The target is an archaeal DUF3860 domain-containing protein, or one domain of it: MGRRWNEERRRNHQQAEWIVAWLRDNGPASIRQIVTALNGAGREVKAHIIQRALLKSPFVAKAGETNLDGEIHSLWVFSAD

The starting binder is an antibody Fv, with heavy-chain and light-chain variable domains: VH: QVQLVQSGAEVKKPGASVKVSCKASGYTFTDYYINWMRQAPGQGLEWMGWIYPNNGNTKYADKFQGRVTFTLDTSISTAYMELSRLRSDDTAVYYCARLIVDEGNTFYWGQGTLVTVSS VL: DVVMTQSPLSLPVTLGQPASISCRSSQSVTNDDGNTYLHWYLQKPGQSPQLLIYKGSNRASGVPDRFSGSGSGTDFTLKISRVEAEDVGVYYCMQSLNLTATFGQGTKLEIK

Backbone model:
């Protein structure tokens, strides 16, 4: 129980680091753009994991919305504050 | 302390180009968007666009698309705005500004650079 | 494009009296999550704009409490409870939704 829980926490932390680093290097972006980019780089992360990481991270902020193919998506940026 | 120090005033003829510099200090230059605004004498403020120094991505306001270019020299923490094919109505004070996302996308402003376009 | 409309454009005020400036946007600048992308700047003569109020109602650091902002959606107000000589300048509202910016025309506050 505790060992498996600790391994999952490490994976989640690494995925959060990938998402924040990608956004710092490539933003501004929607979650869909992040999903597409990370999956194309072999760092597959599901959209709900990305959304959770963005909501919890002190290093990102919502900057507004963007329209992608007629759907409204939140626009996210890296924030060093 | 955060500072944005811009290059000095310029006088240009119609048809020329101008390049205004904006040197940043007191923060990690690549982490923050740099926006550009201008203000014609006796008139209001007008947004021109932004550049993100971490990746070089830009957004230009539609009015300036095709005439303005934002560039960087990250080795000296400096952003540049170049405006081409100048007209007399491009006479304005040009500002660079650091975007502050946590305040809801507010700006920290440079001191301004007067560009005068006259024949 | 979001159009910002300020009124009045000229505001002569007697020292010690209140002042009020209105700003209206052509579309809501408050997201569905309640975040407001509307700010107020003061540009004193010969200076760069300085932030007074961010996110509709938050005073920036060092701004006296006689300045207050209110409103939501498309209608916003800046109030000065007692105008002082140092308050002279041009006041701008600015919206900043979607990493863009649009300014109102400005309100020139003068002591009469």
């Amino acid at each position: 129980m505790g060992r498996r829980w600790n391994e999952e926490r490490r994976r989640n932390h690494q995925q959060a680091e990938w998402i924040v680093a990608w956004l710092r290097d490539n933003g501004p972006a929607s979650i869909r753009q992040i999903v597409t980019a990370l999956n194309g780089a072999g760092r597959e992360v599901k959209a709900h994991i990305i959304q959770r990481a963005l909501l919890k991270s002190p290093f990102v902020a919502k900057a507004g919305e963007t329209n992608l193919d007629g759907e409204i998506h939140s626009l996210w940026v890296f924030s060093a504050d | 302390q955060v500072q944005l120090v811009q290059s000095g005033a310029e006088v240009k003829k119609p048809g020329a180009s101008v390049k205004v510099s904006c040197k940043a200090s007191g923060y990690t230059f690549t982490d923050y968007y740099i926006n550009w605004m201008r203000q014609a004498p006796g008139q209001g403020l007008e947004w021109m666009g932004w550049i993100y120094p971490n990746n070089g991505n830009t957004k230009y306001a539609d009015k300036f698309q095709g005439r303005v270019t934002f560039t960087l020299d990250t080795s000296i923490s400096t952003a540049y705005m170049e405006l081409s094919r100048l007209r007399s109505d491009d006479t304005a004070v040009y500002y660079c500004a650091r975007l502050i996302v946590d305040e809801g996308n507010t700006f920290y402003w440079g001191q301004g650079t007067l560009v005068t376009v006259s024949s | 494009d979001v159009v910002m409309t300020q009124s009045p454009l000229s505001l002569p005020v007697t020292l010690g009296q209140p002042a009020s400036i209105s700003c209206r946007s052509s579309q809501s600048v408050t997201n569905d999550d309640g975040n407001t992308y509307l700010h107020w700047y003061l540009q004193k003569p010969g200076q760069s704009p300085q932030l007074l109020i961010y996110k509709g109602s938050n005073r920036a650091s060092g701004v006296p409490d006689r300045f207050s902002g209110s409103g939501s959606g498309t209608d916003f107000t800046l109030k000065i409870s007692r105008v002082e000589a140092e308050d002279v300048g041009v006041y701008y509202c600015m919206q900043s939704l979607n990493l863009t910016a649009t300014f109102g025309q400005g309100t020139k506050l003068e002591i009469k």

The site on the target comprises helical residues Arg24 to Asn26, the adjoining Gly27 and Pro28, a loop and strand from Ser57 to Thr66, strand residues Ile72, Leu75, Val77 and Phe78, and the tail from Ser79 to Asp81. Numbering is sequential along each chain, rather than by an antibody scheme.

Every structure and binding effect here is computed, not measured. Each variant is made from the running best, initially the starting design, and compared with it.

## Variant 1

Q: After heavy-chain Asp31Ser and Tyr32Thr, does the binder attach better?

A: No, it is predicted to attach less well. The first heavy-chain loop gives up a charge and an aromatic ring, but neither design can be placed reliably on the target, so contacts cannot explain the loss.

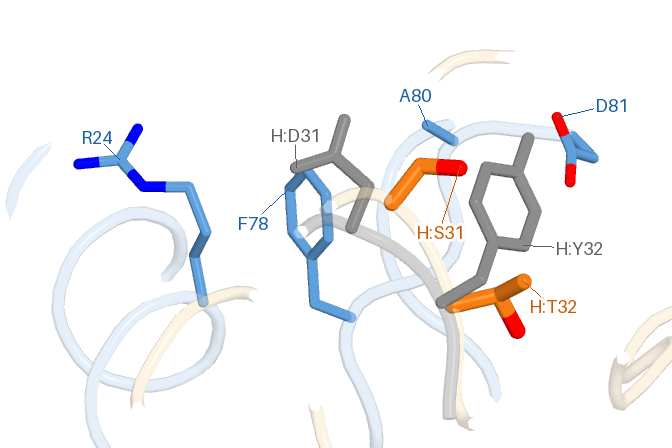
Heavy-chain Asp31Ser and Tyr32Thr, with old side chains gray, new ones orange, and target Arg24, Phe78, Ala80 and Asp81 blue. Throughout, dashed lines are the polar contacts of just the one model drawn; some don't hold up in repeat predictions, and the text doesn't count them.

## Variant 2

Q: What's the verdict on heavy-chain Tyr52Ala with light-chain Leu99Asn?

A: Unfavourable, with weaker predicted binding. Both substitutions remove nonpolar surface. The binding geometry remains uncertain, and we cannot separate their effects.

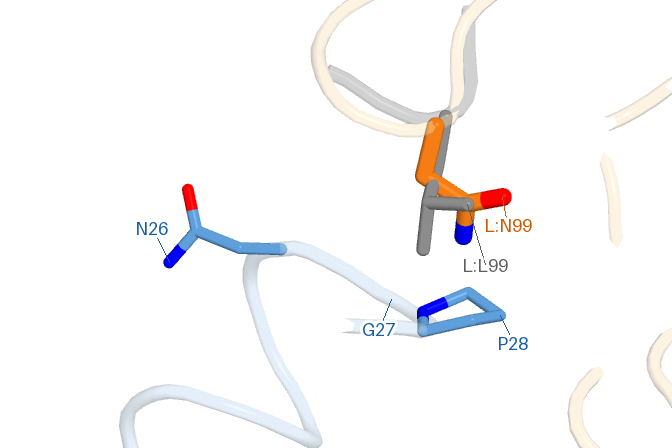
Light-chain Leu99Asn near target Asn26, Gly27 and Pro28, with the old binder laid onto the new pose.

## Variant 3

Q: Is heavy-chain Tyr33Lys positive, negative or null for affinity?

A: Negative, by the prediction. A broad ring becomes a flexible, charged side chain, though without a dependable pose we cannot say which property matters.

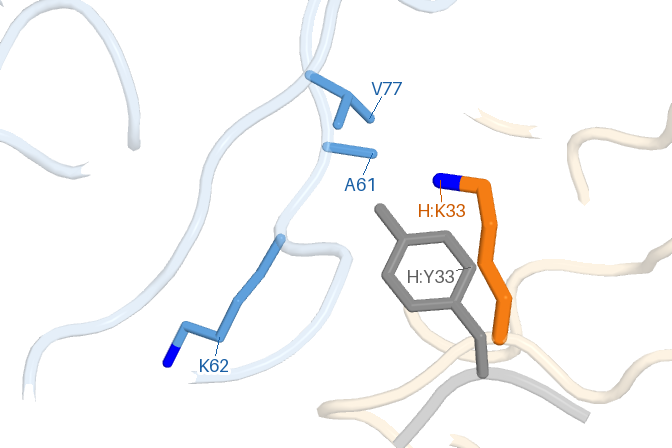
Heavy-chain Tyr33Lys near target Ala61, Lys62 and Val77, with the old binder laid onto the new pose.

## Variant 4

Q: How would you characterise the impact of light-chain Leu99Val on the bound state?

A: The modelled bound state is destabilised. Valine is still hydrophobic but shorter, so reach may matter in the third light-chain loop. There are no trustworthy contacts to check, and the starting design remains the running best.

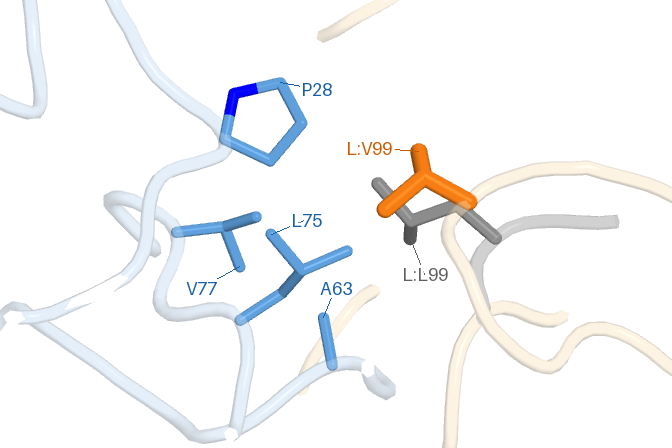
Light-chain Leu99Val near target Pro28, Ala63, Leu75 and Val77.

## Variant 5

Q: Does the binder attach better after light-chain Tyr37Lys?

A: Yes, it is predicted to attach far better, and this becomes the running best. A well-defined pose appears, in which the lysine, in the first light-chain loop, hydrogen-bonds to the backbone of target Lys62 and rests against target Ala63. An amine on a flexible stem plausibly suits exposed strand backbone. Tyrosine can also donate a hydrogen bond, however, so these contacts do not fully explain the gain.

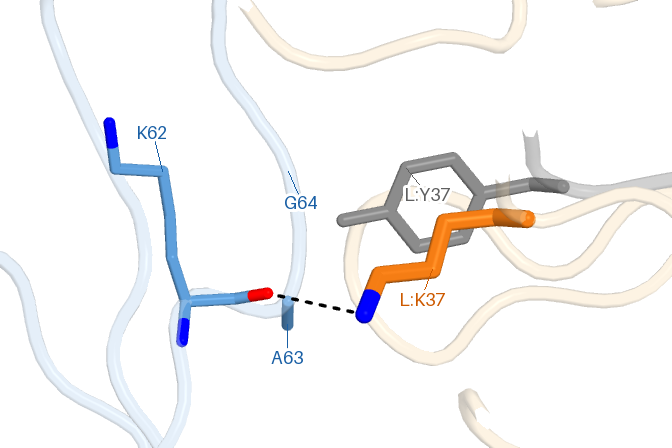
Light-chain Tyr37Lys beside target Lys62, Ala63 and Gly64.

## Variant 6

Q: What's the verdict on heavy-chain Tyr32Trp?

A: Strongly unfavourable, with much weaker computed binding. The tyrosine lies against target Ala80 and hydrogen-bonds to target Asp81; with tryptophan, the complex has no reliable arrangement. The larger ring, lacking a hydroxyl, may fit the target's tail poorly.

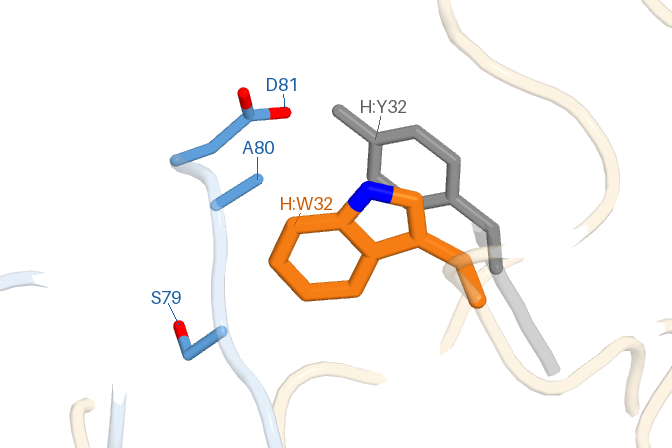
Heavy-chain Tyr32Trp beside target Ser79, Ala80 and Asp81.

## Variant 7

Q: How would you rate heavy-chain Asn105Ile with light-chain Ser96Met for affinity?

A: Strongly negative, as modelled. Both original residues, in the third loops of their chains, only graze target Ala63, yet replacing them leaves the pose unresolved. Bulkier nonpolar groups may disturb these loops, but either substitution could be responsible.

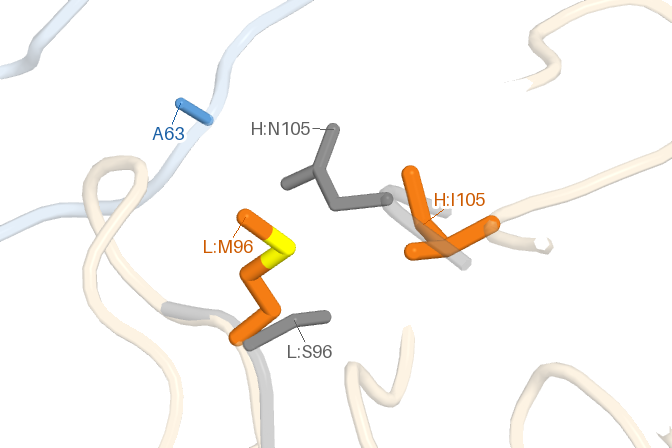
Heavy-chain Asn105Ile and light-chain Ser96Met near target Ala63, with the variant laid onto the earlier pose.

## Variant 8

Q: What does light-chain Asp32Asn do to the bound state?

A: It is predicted to destabilise it. The aspartate forms a salt bridge with target Lys62 while lying against the similarly charged target Glu65. Asparagine keeps the Glu65 contact and removes the repulsion, but loses the bridge with no new bond in exchange, which probably accounts for the loss.

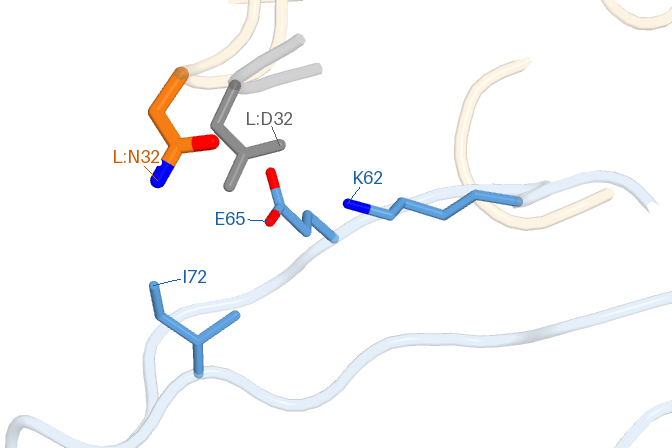
Light-chain Asp32Asn near target Lys62, Glu65 and Ile72.

## Variant 9

Q: Could you say whether the binder attaches better after heavy-chain Asn54Arg?

A: Yes, predicted attachment improves, and the substitution is carried forward. The asparagine, in the second heavy-chain loop, hydrogen-bonds to the backbone of target Arg24. Arginine instead packs against target Arg24 and Asp25 and forms a salt bridge with the latter. That apparently outweighs both the nearby positive charge of Arg24 and a lost bond from heavy-chain Asn57 to the backbone of target Asn26.

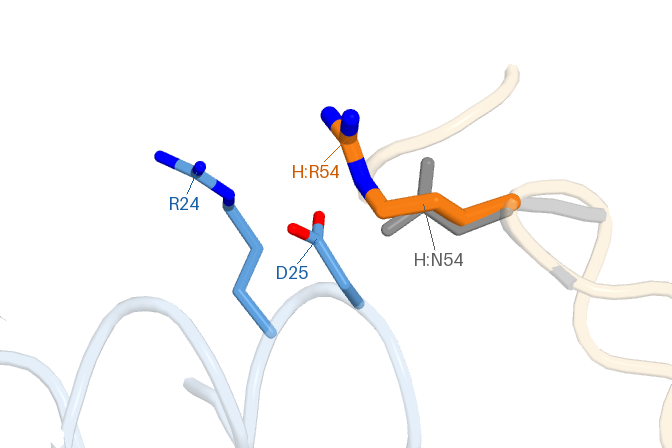
Heavy-chain Asn54Arg beside target Arg24 and Asp25.

## Variant 10

Q: What's the verdict on light-chain Asn31Asp?

A: Unfavourable: computed binding weakens. Asparagine brushes the target strand from Lys62 to Glu65, whereas aspartate brushes only Lys62. Light-chain Asp33 gains a salt bridge with that lysine, but three consecutive aspartates may put too much negative charge near target Glu65.

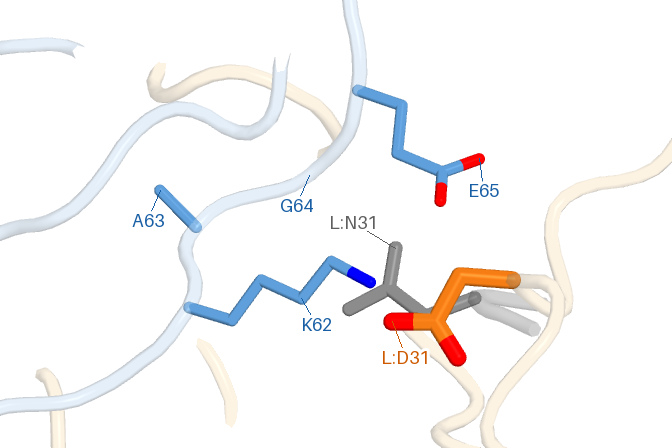
Light-chain Asn31Asp alongside target Lys62 to Glu65.

## Variant 11

Q: Would you rate heavy-chain Trp50Leu positive, negative or null for affinity?

A: Strongly negative, by the prediction. Tryptophan packs against target Pro28, while leucine finds no lasting contact. Heavy-chain Asn55 and Asn57 also lose their hydrogen bonds to the backbone of target Gly27, although heavy-chain Tyr33 gains one. Aromatic faces pair well with proline, and this one probably positions the neighbouring loop too.

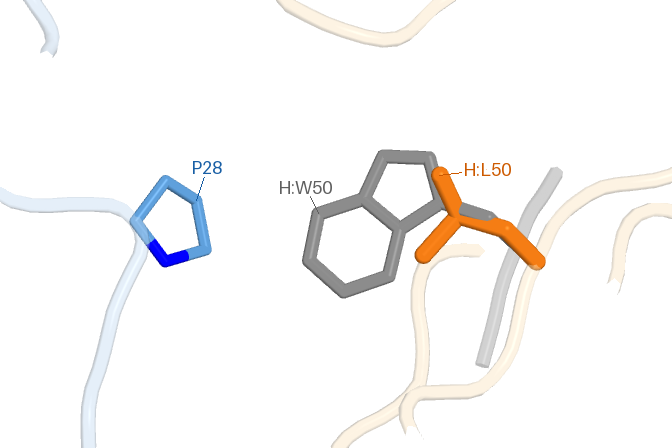
Heavy-chain Trp50Leu beside target Pro28.

## Variant 12

Q: How does light-chain Leu99Tyr affect the bound state?

A: The modelled bound state is greatly destabilised. Leucine nestles among target Pro28, Ala63 and Val77, whereas tyrosine yields no clear pose. Since valine also fares worse in the starting design, this nonpolar patch seems to prefer leucine's size and shape.

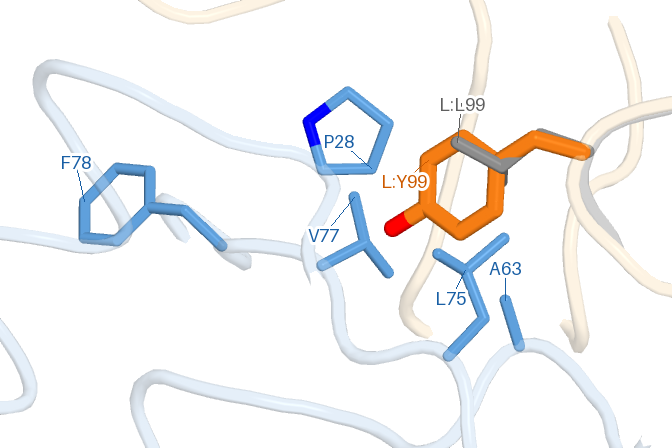
Light-chain Leu99Tyr near target Pro28, Ala63, Leu75 and Val77, with the variant laid onto the earlier pose.

## Variant 13

Q: After heavy-chain Arg54Gly and light-chain Lys37Tyr, does the binder attach better?

A: No, it is predicted to attach far less well. Gone are the arginine that pairs with target Asp25 and the lysine that bonds to the backbone of target Lys62, and the placement becomes uncertain. This comparison cannot apportion the loss between them.

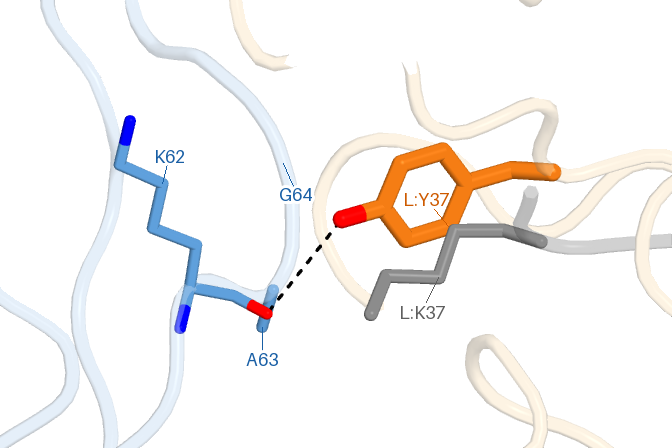
Light-chain Lys37Tyr near target Lys62, Ala63 and Gly64.

## Variant 14

Q: What's the verdict on heavy-chain Asn105Ser?

A: Very unfavourable, with much weaker binding expected. The asparagine only skims target Ala63, yet serine leaves no dependable pose. So slight a contact does not explain the result; perhaps asparagine supports the shape of the third heavy-chain loop.

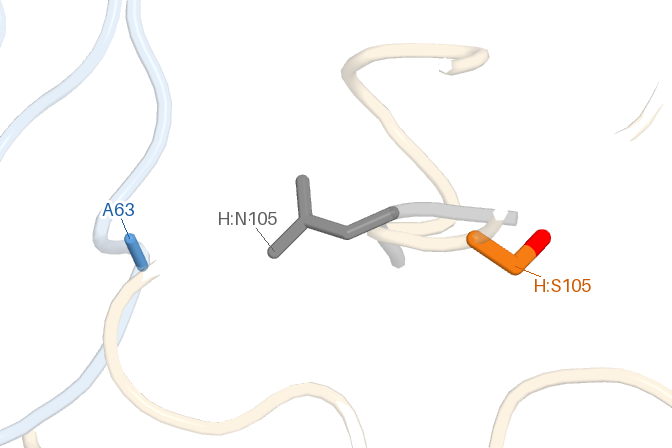
Heavy-chain Asn105Ser near target Ala63, with the variant laid onto the earlier pose.

## Variant 15

Q: Are light-chain Asp32Ser and Lys37Tyr together positive, negative or null for affinity?

A: Positive, as computed, and both enter the running best. Serine replaces aspartate's repulsion of target Glu65 with hydrogen bonds from its side chain and backbone, while light-chain Asp33 takes over the salt bridge to target Lys62. Tyrosine keeps the lysine's contacts with the target's Lys62 backbone and Ala63, and adds packing against Gly64.

Nearby, heavy-chain Asn105 gains a bond to the backbone of target Ala63 and light-chain Asn31 settles against target Gly64, although heavy-chain Arg54 loses its packing against target Asp25. The pair seems to fit the strand more closely.

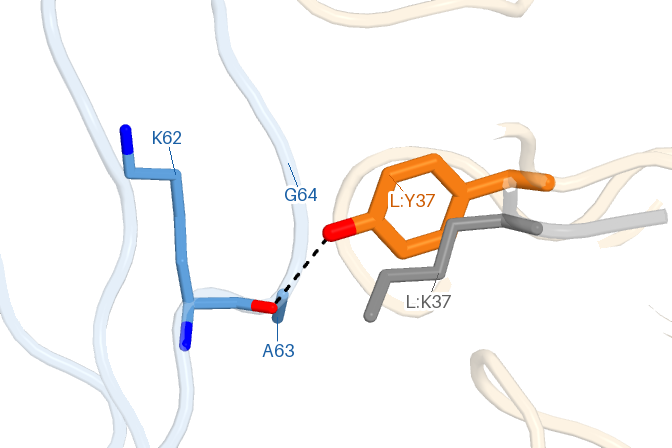
Light-chain Lys37Tyr beside target Lys62, Ala63 and Gly64.

## Variant 16

Q: How would you characterise the impact of heavy-chain Arg54Gly alone?

A: The predicted bound state is destabilised. Glycine loses the salt bridge to target Asp25 and the packing against target Arg24. Heavy-chain Asp31 also parts from target Arg24 and Phe78, and heavy-chain Tyr32 from target Ala80. New contacts from heavy-chain Asn55 and Asn57 to target Asp25 and Asn26 apparently fail to compensate.

Still, this variant holds a defined pose, unlike variant 13, from which it differs only by light-chain Ser32. That suggests the serine helps a loop carrying light-chain Tyr37 to seat.

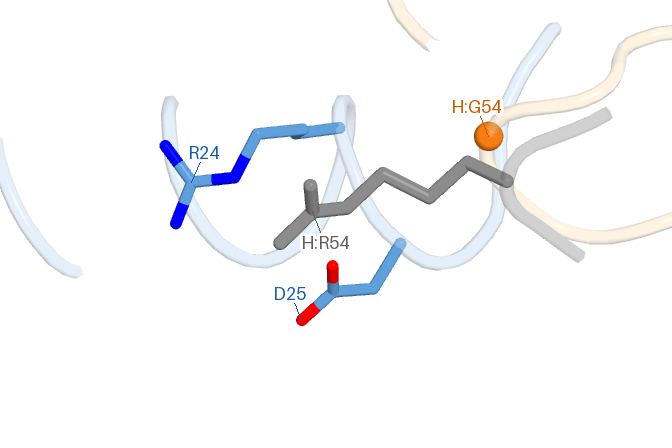
Heavy-chain Arg54Gly beside target Arg24 and Asp25.

## Variant 17

Q: Does light-chain Asn98Phe make the binder attach better?

A: No, modelled attachment is far weaker. Asparagine lies against target Gly64 and hydrogen-bonds to the target's Glu65 backbone and Thr66, while its own backbone pairs with that of target Ala63. Phenylalanine merely packs against Glu65. Light-chain Ser32 and heavy-chain Asp102 also lose bonds to target Glu65 and Ser79, respectively. New contacts from light-chain Leu97 and heavy-chain Val101 seem a poor substitute for this polar network.

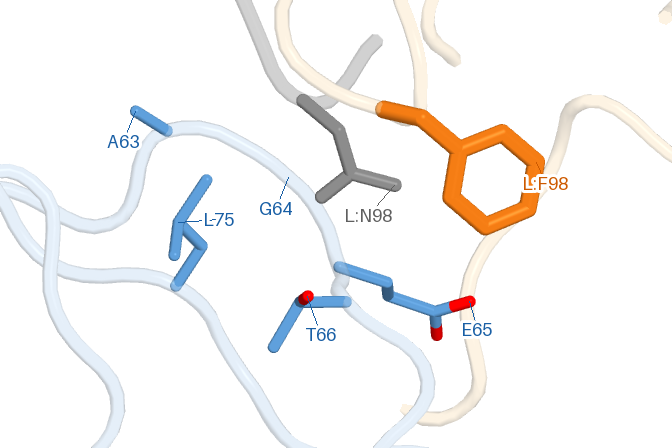
Light-chain Asn98Phe near target Ala63 to Thr66 and Leu75.

## Variant 18

Q: What's the verdict on heavy-chain Asp102Arg?

A: Favourable: predicted binding improves, and the substitution is kept. The aspartate, in the third heavy-chain loop, hydrogen-bonds to target Ser79 but sits near the negative target Asp81. Arginine retains that bond, packs against both residues and hydrogen-bonds to the backbone of target Pro58 and Val60. Heavy-chain Arg54 also regains its packing against target Asp25. Relief of repulsion and longer reach probably both contribute.

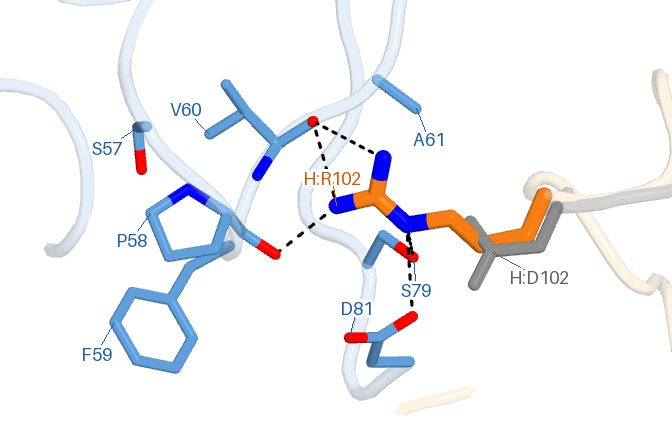
Heavy-chain Asp102Arg near target Ser57 to Ala61, Ser79 and Asp81.

## What the target wants

The overall best design is variant 18: VH: QVQLVQSGAEVKKPGASVKVSCKASGYTFTDYYINWMRQAPGQGLEWMGWIYPRNGNTKYADKFQGRVTFTLDTSISTAYMELSRLRSDDTAVYYCARLIVREGNTFYWGQGTLVTVSS VL: DVVMTQSPLSLPVTLGQPASISCRSSQSVTNSDGNTYLHWYLQKPGQSPQLLIYKGSNRASGVPDRFSGSGSGTDFTLKISRVEAEDVGVYYCMQSLNLTATFGQGTKLEIK

It carries heavy-chain Asn54Arg and Asp102Arg and light-chain Asp32Ser, with light-chain position 37 back at tyrosine. It has a confidently modelled interface and is predicted to bind far better than the start.

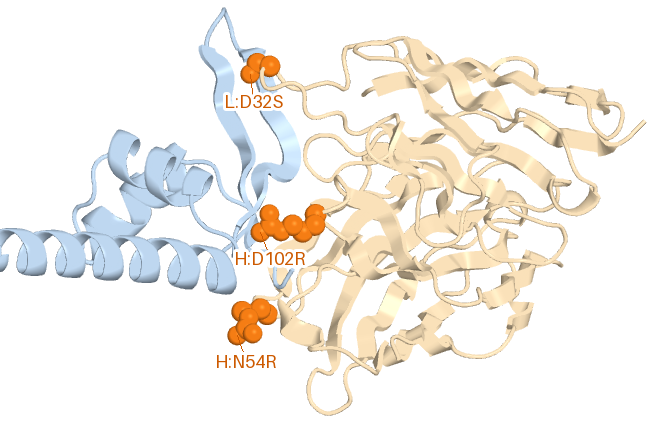
The final complex, with the target pale blue, the binder pale orange and side chains that differ from the start as orange spheres.

Around target Pro28, the predictions favour closely fitted nonpolar side chains: a broad aromatic ring at heavy-chain Trp50 and a medium-sized aliphatic group at light-chain Leu99. They also favour keeping heavy-chain Tyr33, which lies against target Pro28 and Val77, and heavy-chain Tyr32, beside target Ala80.

Along the target strand from Lys62 to Thr66, they favour hydrogen-bonding partners, largely for its backbone: asparagines at heavy-chain 105 and light-chain 31 and 98, and serine at light-chain 32. Light-chain 37 depends on context. Lysine is preferred alongside light-chain Asp32, but tyrosine paired with serine does better still.

Near target Asp25 and Asp81, they favour long, positive arginines at heavy-chain 54 and 102. In the final model, heavy-chain Asp31 and light-chain Asp33 supply the opposite charge for target Arg24 and Lys62.

The predictions disfavour extra negative charge near target Glu65, shrinking heavy-chain Trp50, enlarging heavy-chain Tyr32, and aromatic rings at light-chain 98 or 99. They also argue against treating a lightly contacting residue, such as heavy-chain Asn105 in the earlier variants, as free to change.